Q: What surface of the target, DNA-directed RNA polymerase subunit Rpo4, does this minibinder cover?

Target: MPKKIVECKEATISAVKEFLEKLKESVELSPMQRVTLDYASKLAKLPSEKAEALVSKLVEEFKLSRFTAVQIANILPQTIEELRTLLVVEGRIFLTSELEKMLSIIKEFSE

Starting binder: GEEEVEQKKVKIKVRYDPKTGNVYVTKYLVIRDKDDDDPIYIELTVDKAVFDSKSGILFVIAGNVVFILRFELD

Predicted structure:
Amino acid sequence: MPKKIVECKEATISAVKEFLEKLKESVELSPMQRVTLDYASKLAKLPSEKAEALVSKLVEEFKLSRFTAVQIANILPQTIEELRTLLVVEGRIFLTSELEKMLSIIKEFSE
Amino acid sequence: GEEEVEQKKVKIKVRYDPKTGNVYVTKYLVIRDKDDDDPIYIELTVDKAVFDSKSGILFVIAGNVVFILRFELD
């Protein structure tokens, strides 16, 4: 009998990296886990705690879906045009001033 | 078997092969306008999926999006 899924949520790439790094401390990773850790390590741009803080701030300030906020945290867009592309799924129009504020916040978290 | 998970604007279909340990995930992204009942669907292609049987946690990576699915532990 298949097990039930009790939770599903969006996560940052950094969360995958840190989970697998922690797991590696206690067990030998499978081949697929090793490949995934390598993949996540190359793509992660922020520590997991900082990436999640960015997600929370974007959701709270701009009422973004967690889906979109996580994509932003994983990509760290640098231009208005990149940001607009990620925001398409929100289904609403953002003012240029709002987009500029989002980019400013993203840059603060990027160091 | 396949498991279908729906959270917010995303549907995820998961198929686990116990013989090989492989996990196959097909996802449908359901995006709803707050004032509209006509959902927008975006299908995502899974790049990586990795399962940890001890924690019951499955990570699904599709492009720049990651999903964590937590399975019931015995």
């Amino acid at each position: 009998m298949p097990k039930k899924i009790v939770e599903c949520k969006e996560a940052t790439i950094s969360a995958v990296k840190e989970f697998l790094e922690k797991l590696k401390e206690s067990v030998e990773l499978s081949p697929m886990q090793r490949v995934t850790l390598d993949y996540a390590s190359k793509l992660a741009k922020l520590p997991s705690e900082k990436a999640e803080a960015l997600v929370s701030k974007l959701v709270e300030e701009f009422k973004l879906s967690r889906f979109t906020a996580v994509q932003i945290a994983n990509i760290l867009p640098q231009t208005i045009e990149e940001l607009r592309t990620l925001l398409v799924v929100e289904g609403r129009i953002f003012l240029t001033s709002e987009l500029e504020k989002m980019l400013s916040i993203i840059k603060e978290f990027s160091e | 078997g396949e498991e279908e998970v729906e959270q917010k604007k995303v549907k995820i279909k998961v198929r686990y092969d116990p013989k090989t340990g492989n996990v196959y995930v097909t996802k449908y992204l359901v995006i709803r306008d707050k004032d509209d009942d006509d959902p927008i669907y975006i299908e995502l292609t899974v790049d990586k999926a990795v399962f940890d049987s001890k924690s019951g946690i499955l990570f699904v990576i599709a492009g720049n999006v990651v999903f964590i699915l937590r399975f019931e532990l015995d």

A: It covers the extended N-terminal segment, pairing with it strand to strand, and the neighbouring helices. All structures and outcomes here are computed predictions rather than measurements.

Q: Binder Phe67, in the pairing strand, touches target Glu10 and Phe67. True or false: F67S changes binding very little.

A: False; predicted binding improves, and this mutant becomes the incumbent, the design that further substitutions build on. Serine only grazes target Lys9, while binder Lys9 and Val10 now reach target Phe67. Removing the ring may let them settle there.

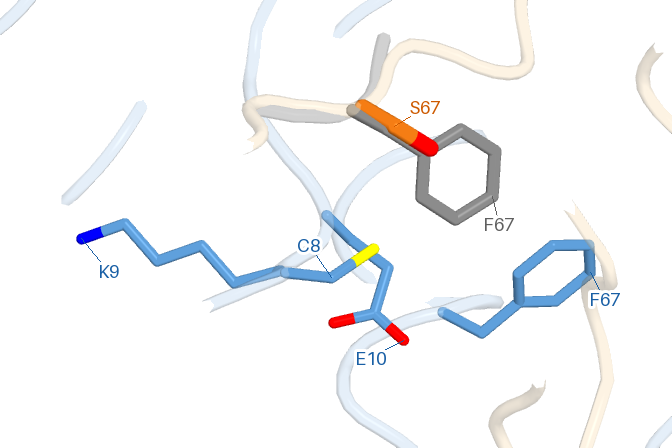
F67S, with the old side chain gray, the new one orange, and target Cys8, Lys9, Glu10 and Phe67 blue. Here and below, any dashes link polar atoms that lie close in one sampled model; the text goes by what most predictions agree on, which may be fewer bonds.

Q: Binder loop residue Asn64 hydrogen-bonds to target Gln71 and Asn74 and touches Ile75. Does the N64P mutant bind less well than the incumbent?

A: No, it is predicted to bind better, and is kept. Proline gives up the Gln71 hydrogen bond but retains the other contacts. Its ring probably steadies the loop.

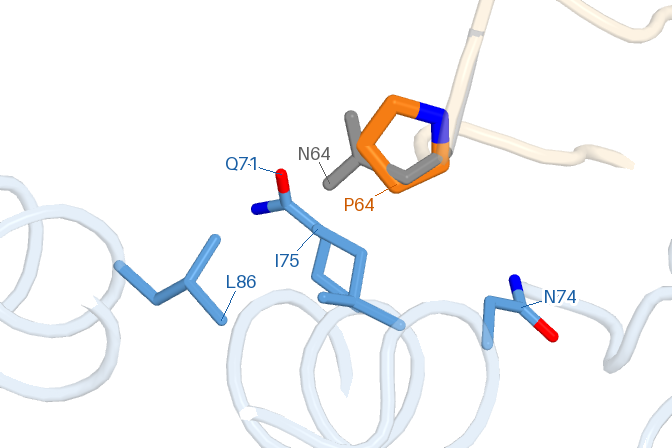
N64P beside target Gln71, Asn74 and Ile75.

Q: In the binder's strands, Val10 touches target Phe67 and Val66 pairs with target Ala11. How do V10I and V66I together affect the favourability of binding?

A: It goes down in the prediction, so both valines stay. Ile66 adds target Ile13, but binder Ile61 loses it. The extra bulk may displace neighbours, though neither substitution can be blamed alone.

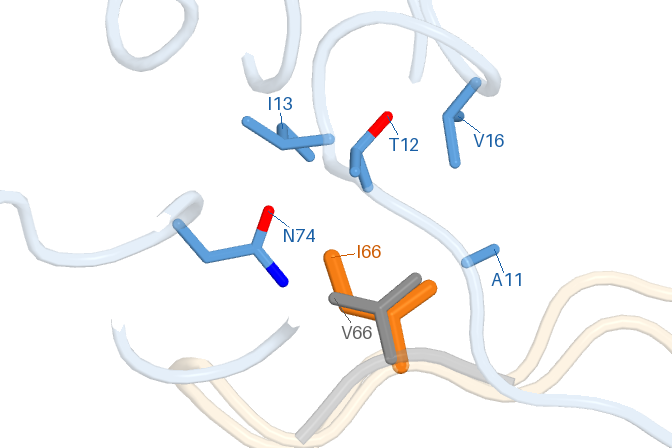
V66I beside target Ala11, Ile13 and Val16.

Q: Binder Lys9, in a loop, rests against target Phe67. How does K9H fare?

A: It fares far better in the model and becomes the incumbent. Histidine touches the same residue, so the contacts do not explain the gain; its ring may suit the aromatic surface better than a flexible, charged chain.

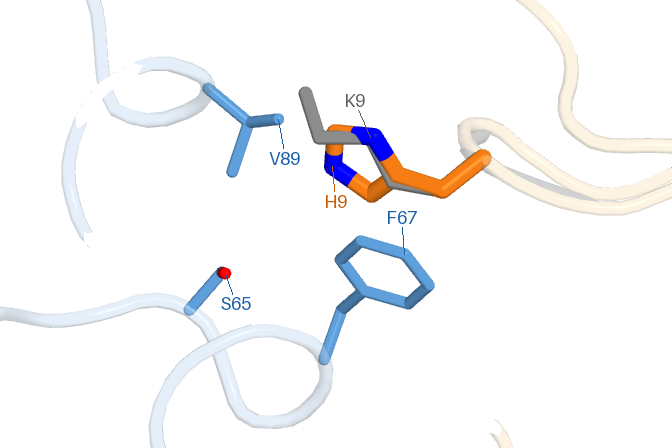
K9H beside target Ser65, Phe67 and Val89.

Q: The binder's terminal Asp74 has a salt bridge to target Lys3 and a backbone bond to Met1. True or false: D74T changes binding very little.

A: True, as predicted, and Asp74 stays. Threonine trades the salt bridge for another hydrogen bond to target Met1, perhaps an even exchange.

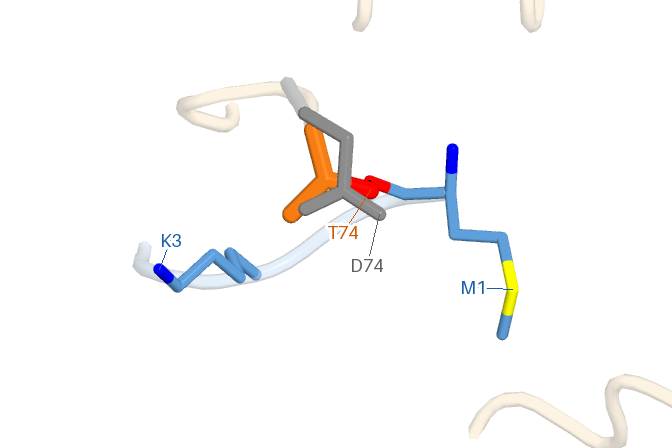
D74T beside target Met1 and Lys3.

Q: Binder Val10 still leans on target Phe67. Does the V10F mutant bind less well?

A: Yes, less well by prediction, and it is set aside. The ring also reaches target Cys8 and Glu10, but binder Gln7 loses its hydrogen bond to Cys8, suggesting crowding.

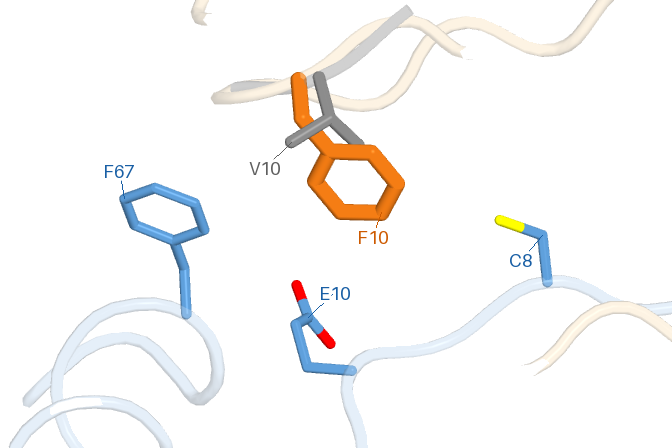
V10F beside target Cys8, Glu10 and Phe67.

Q: Leu73, in the binder's tail, touches target Pro2. What does L73K do to the favourability of binding?

A: Computed favourability falls, so leucine remains. Lysine finds no lasting partner, and binder Glu72 loses its backbone bond to target Lys3. Leucine's nonpolar contact probably holds the tail down.

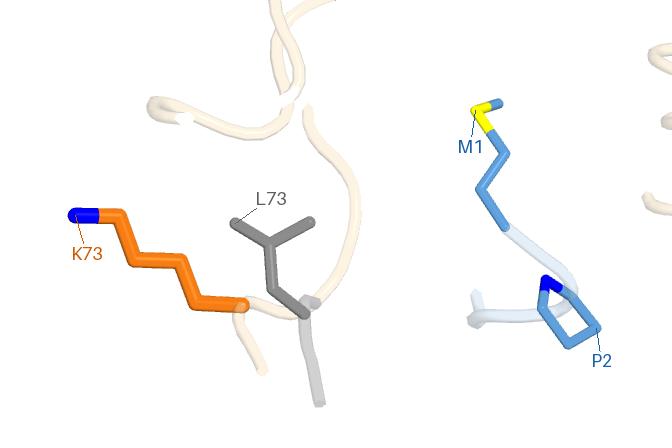
L73K beside target Met1 and Pro2.

Q: Binder strand residue Val50 sits against a target helix at Met32, Gln33 and Thr36. How does V50R compare with the incumbent?

A: It is predicted to fare far worse and is dropped. Arginine retains only Met32, and binder Phe51 loses its backbone hydrogen bond to target Gln33. A long, charged chain seems not to fit this snug site.

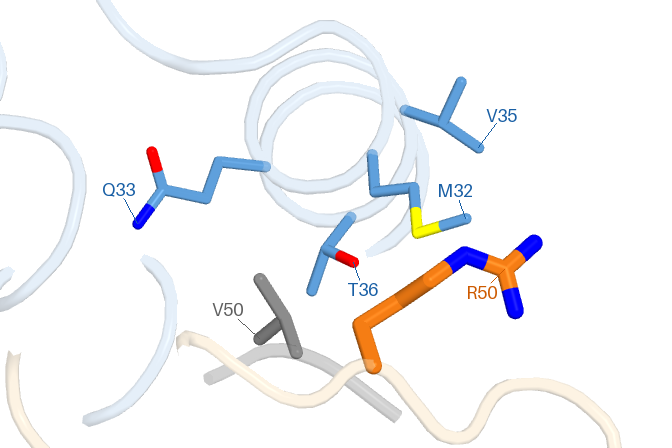
V50R beside target Met32, Gln33 and Thr36.

Q: Nearby, binder Lys48 lies across target Val35, Thr36 and Tyr39. True or false: K48Y makes little difference.

A: True; modelled binding is about the same, and lysine stays. Tyrosine covers the same residues, while binder Asp47 and Ile61 lose target Tyr39. The ring may only repay what it displaces.

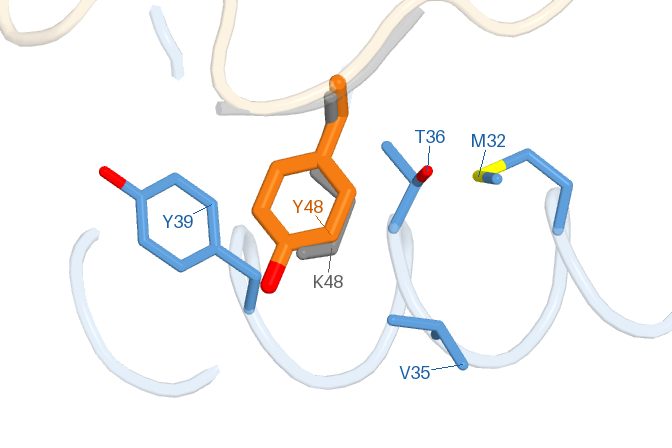
K48Y beside target Val35, Thr36 and Tyr39.

Q: With K48F replacing that lysine on the same helical patch, does the mutant bind less well?

A: No, it is expected to bind about as well, and the incumbent stands. Phenylalanine keeps those contacts, while binder Asp47 again loses target Tyr39. The positive charge appears dispensable.

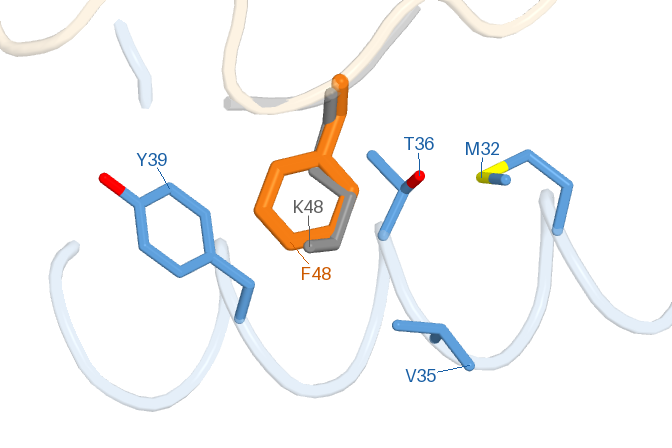
K48F beside target Val35, Thr36 and Tyr39.

Q: Val5, in the binder's first strand, touches target Ile5 and Cys8. How is the favourability of binding affected by V5W?

A: It drops in the model, so valine stays. Tryptophan adds target Val6 and Glu7, while binder Ile61 loses target Val16. The contacts give no clear cause, though the large ring might shift the binder's seating.

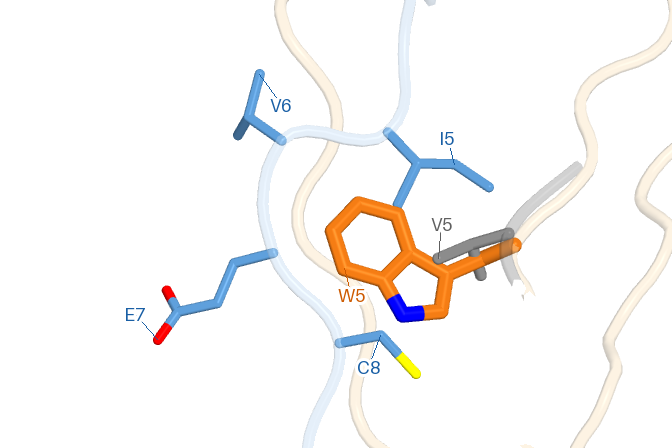
V5W beside target Ile5, Val6, Glu7 and Cys8.

Q: Binder loop residue Gln7 hydrogen-bonds to the backbone of target Cys8, and strand residue Asp47 to target Tyr39. How does Q7M with D47L fare?

A: Worse, the prediction says, and neither is kept. Methionine touches target Cys8 and Lys9, leucine hardly reaches Tyr39, and both hydrogen bonds vanish. Either loss could be responsible.

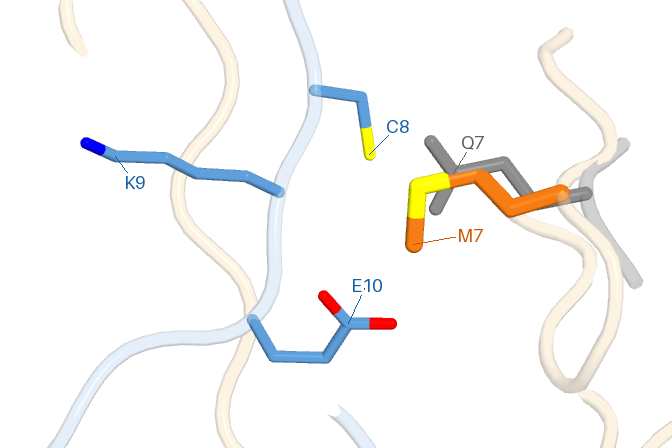
Q7M beside target Cys8, Lys9 and Glu10.

Q: Binder Leu69, in the pairing strand, meets target Ile5 and Cys8, while binder Leu73 meets target Pro2. True or false: L69F with L73A changes binding very little.

A: False; predicted binding deteriorates sharply, and both leucines stay. Phe69 keeps the same partners, Ala73 has no stable contact, and binder Val5 and Gln7 lose interactions with target Cys8. Crowding and a loosened tail are plausible but cannot be separated.

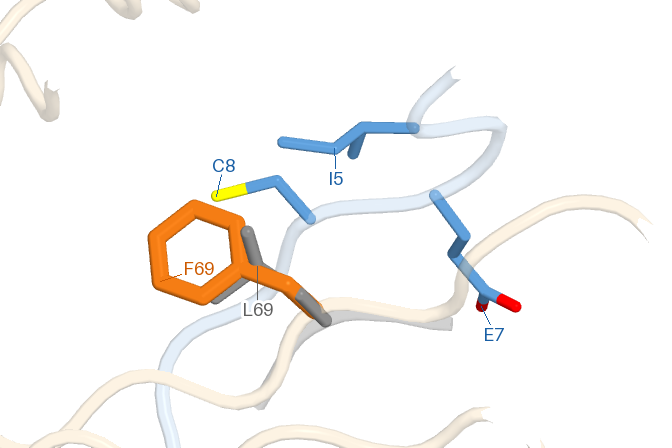
L69F beside target Ile5, Glu7 and Cys8.

Q: Binder Lys48 lies on the helix bearing target Tyr39, and binder Val66 on target Ala11. Does K48Y with V66E bind less well?

A: Yes, far less well in the model, and it is dropped. Glu66 keeps its backbone pairing but meets nonpolar target Ile13 and Val16, while Tyr48 shifts to target Met32 and hydrogen-bonds to Thr36. Since K48Y alone changes little, burying the glutamate's charge is the likely cost.

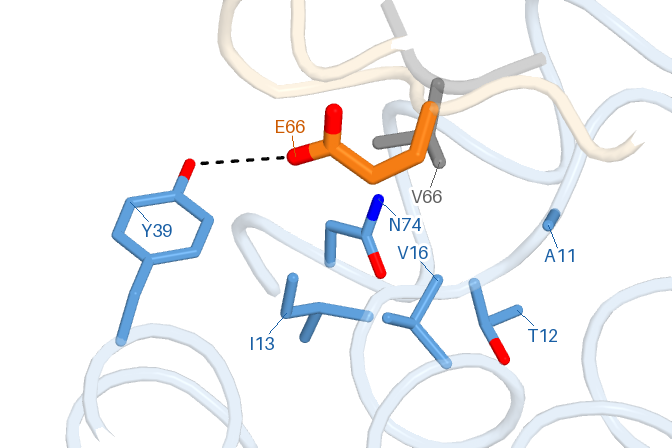
V66E beside target Ala11, Ile13 and Val16.

Q: In the binder's pairing strand, Val65 touches target Phe67 and Gln71, and Ile68 touches target Lys9 and Ala11. How do V65I and I68E affect favourability?

A: It is predicted to rise, and both enter the incumbent. Ile65 keeps the same partners. Glu68 stays paired with target Lys9 but leaves Ala11, which binder Phe59 picks up. Fuller packing or attraction to the lysine might help, though no salt bridge appears and neither substitution is isolated.

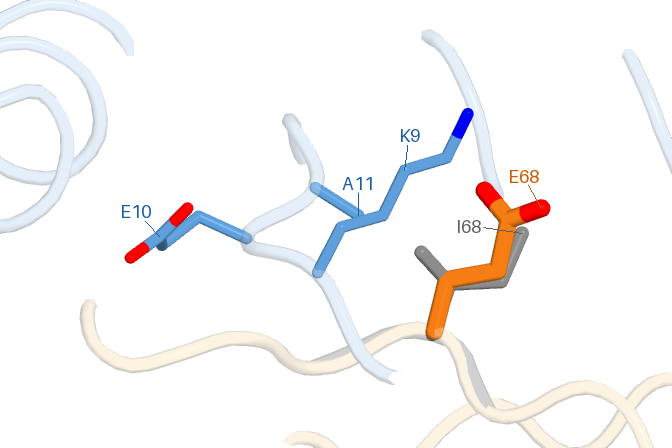
I68E beside target Lys9, Glu10 and Ala11.

Q: In this incumbent, binder Lys48 still spans target Val35, Thr36 and Tyr39. How does K48F fare here?

A: About equally by prediction, so lysine stays. The ring covers the same patch while binder Asp47 and Ile61 lose target Tyr39, again suggesting a trade.

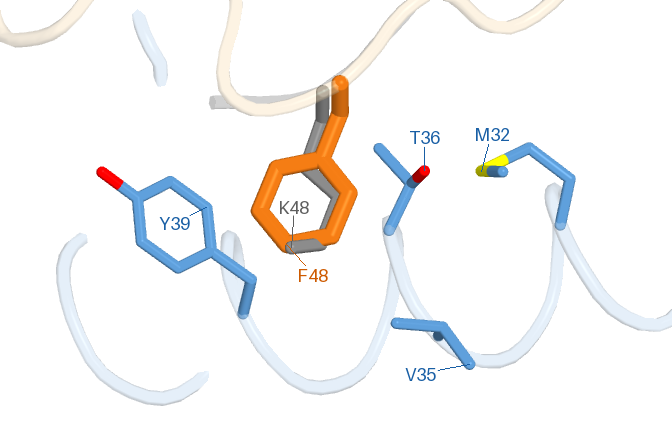
K48F beside target Met32, Val35, Thr36 and Tyr39.

Q: Which design ranks best overall?

A: The one carrying K9H, N64P, V65I, F67S and I68E. It is predicted to bind far better than the start, with a confidently modelled interface.

Its sequence: GEEEVEQKHVKIKVRYDPKTGNVYVTKYLVIRDKDDDDPIYIELTVDKAVFDSKSGILFVIAGPIVSELRFELD

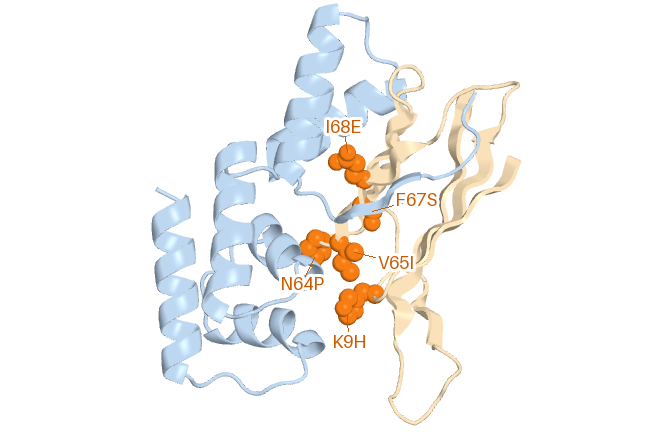
The final complex, with the target pale blue, the binder pale orange and side chains that differ from the start as orange spheres.

Q: What does this target want from a binder?

A: The predictions favour backbone pairing from binder Val66, Glu68, Arg70 and Glu72 to the target's N-terminal segment, with Arg70 also bridging to target Glu7. Binder Ile57, Phe59 and Ile61 cover the nonpolar helix face at target Ile13, Val16 and Phe19, although no mutant tests them.

Elsewhere on the binder, they favour histidine at 9 against target Phe67, a small residue at 67, proline at 64, and Ile65 together with Glu68. Compact valines suit positions 5, 10, 50 and 66, and leucine suits 73. Leu69 and the hydrogen bonds from Gln7 and Asp47 look worth keeping, though that evidence comes mainly from double mutants, and the Asp47 bond can be lost without net cost. Position 48 accepts lysine or an aromatic ring, and 74 aspartate or threonine.

They disfavour charged replacements at binder positions 50, 66 and 73, and large rings at 5 and 10, even when those rings touch more of the target.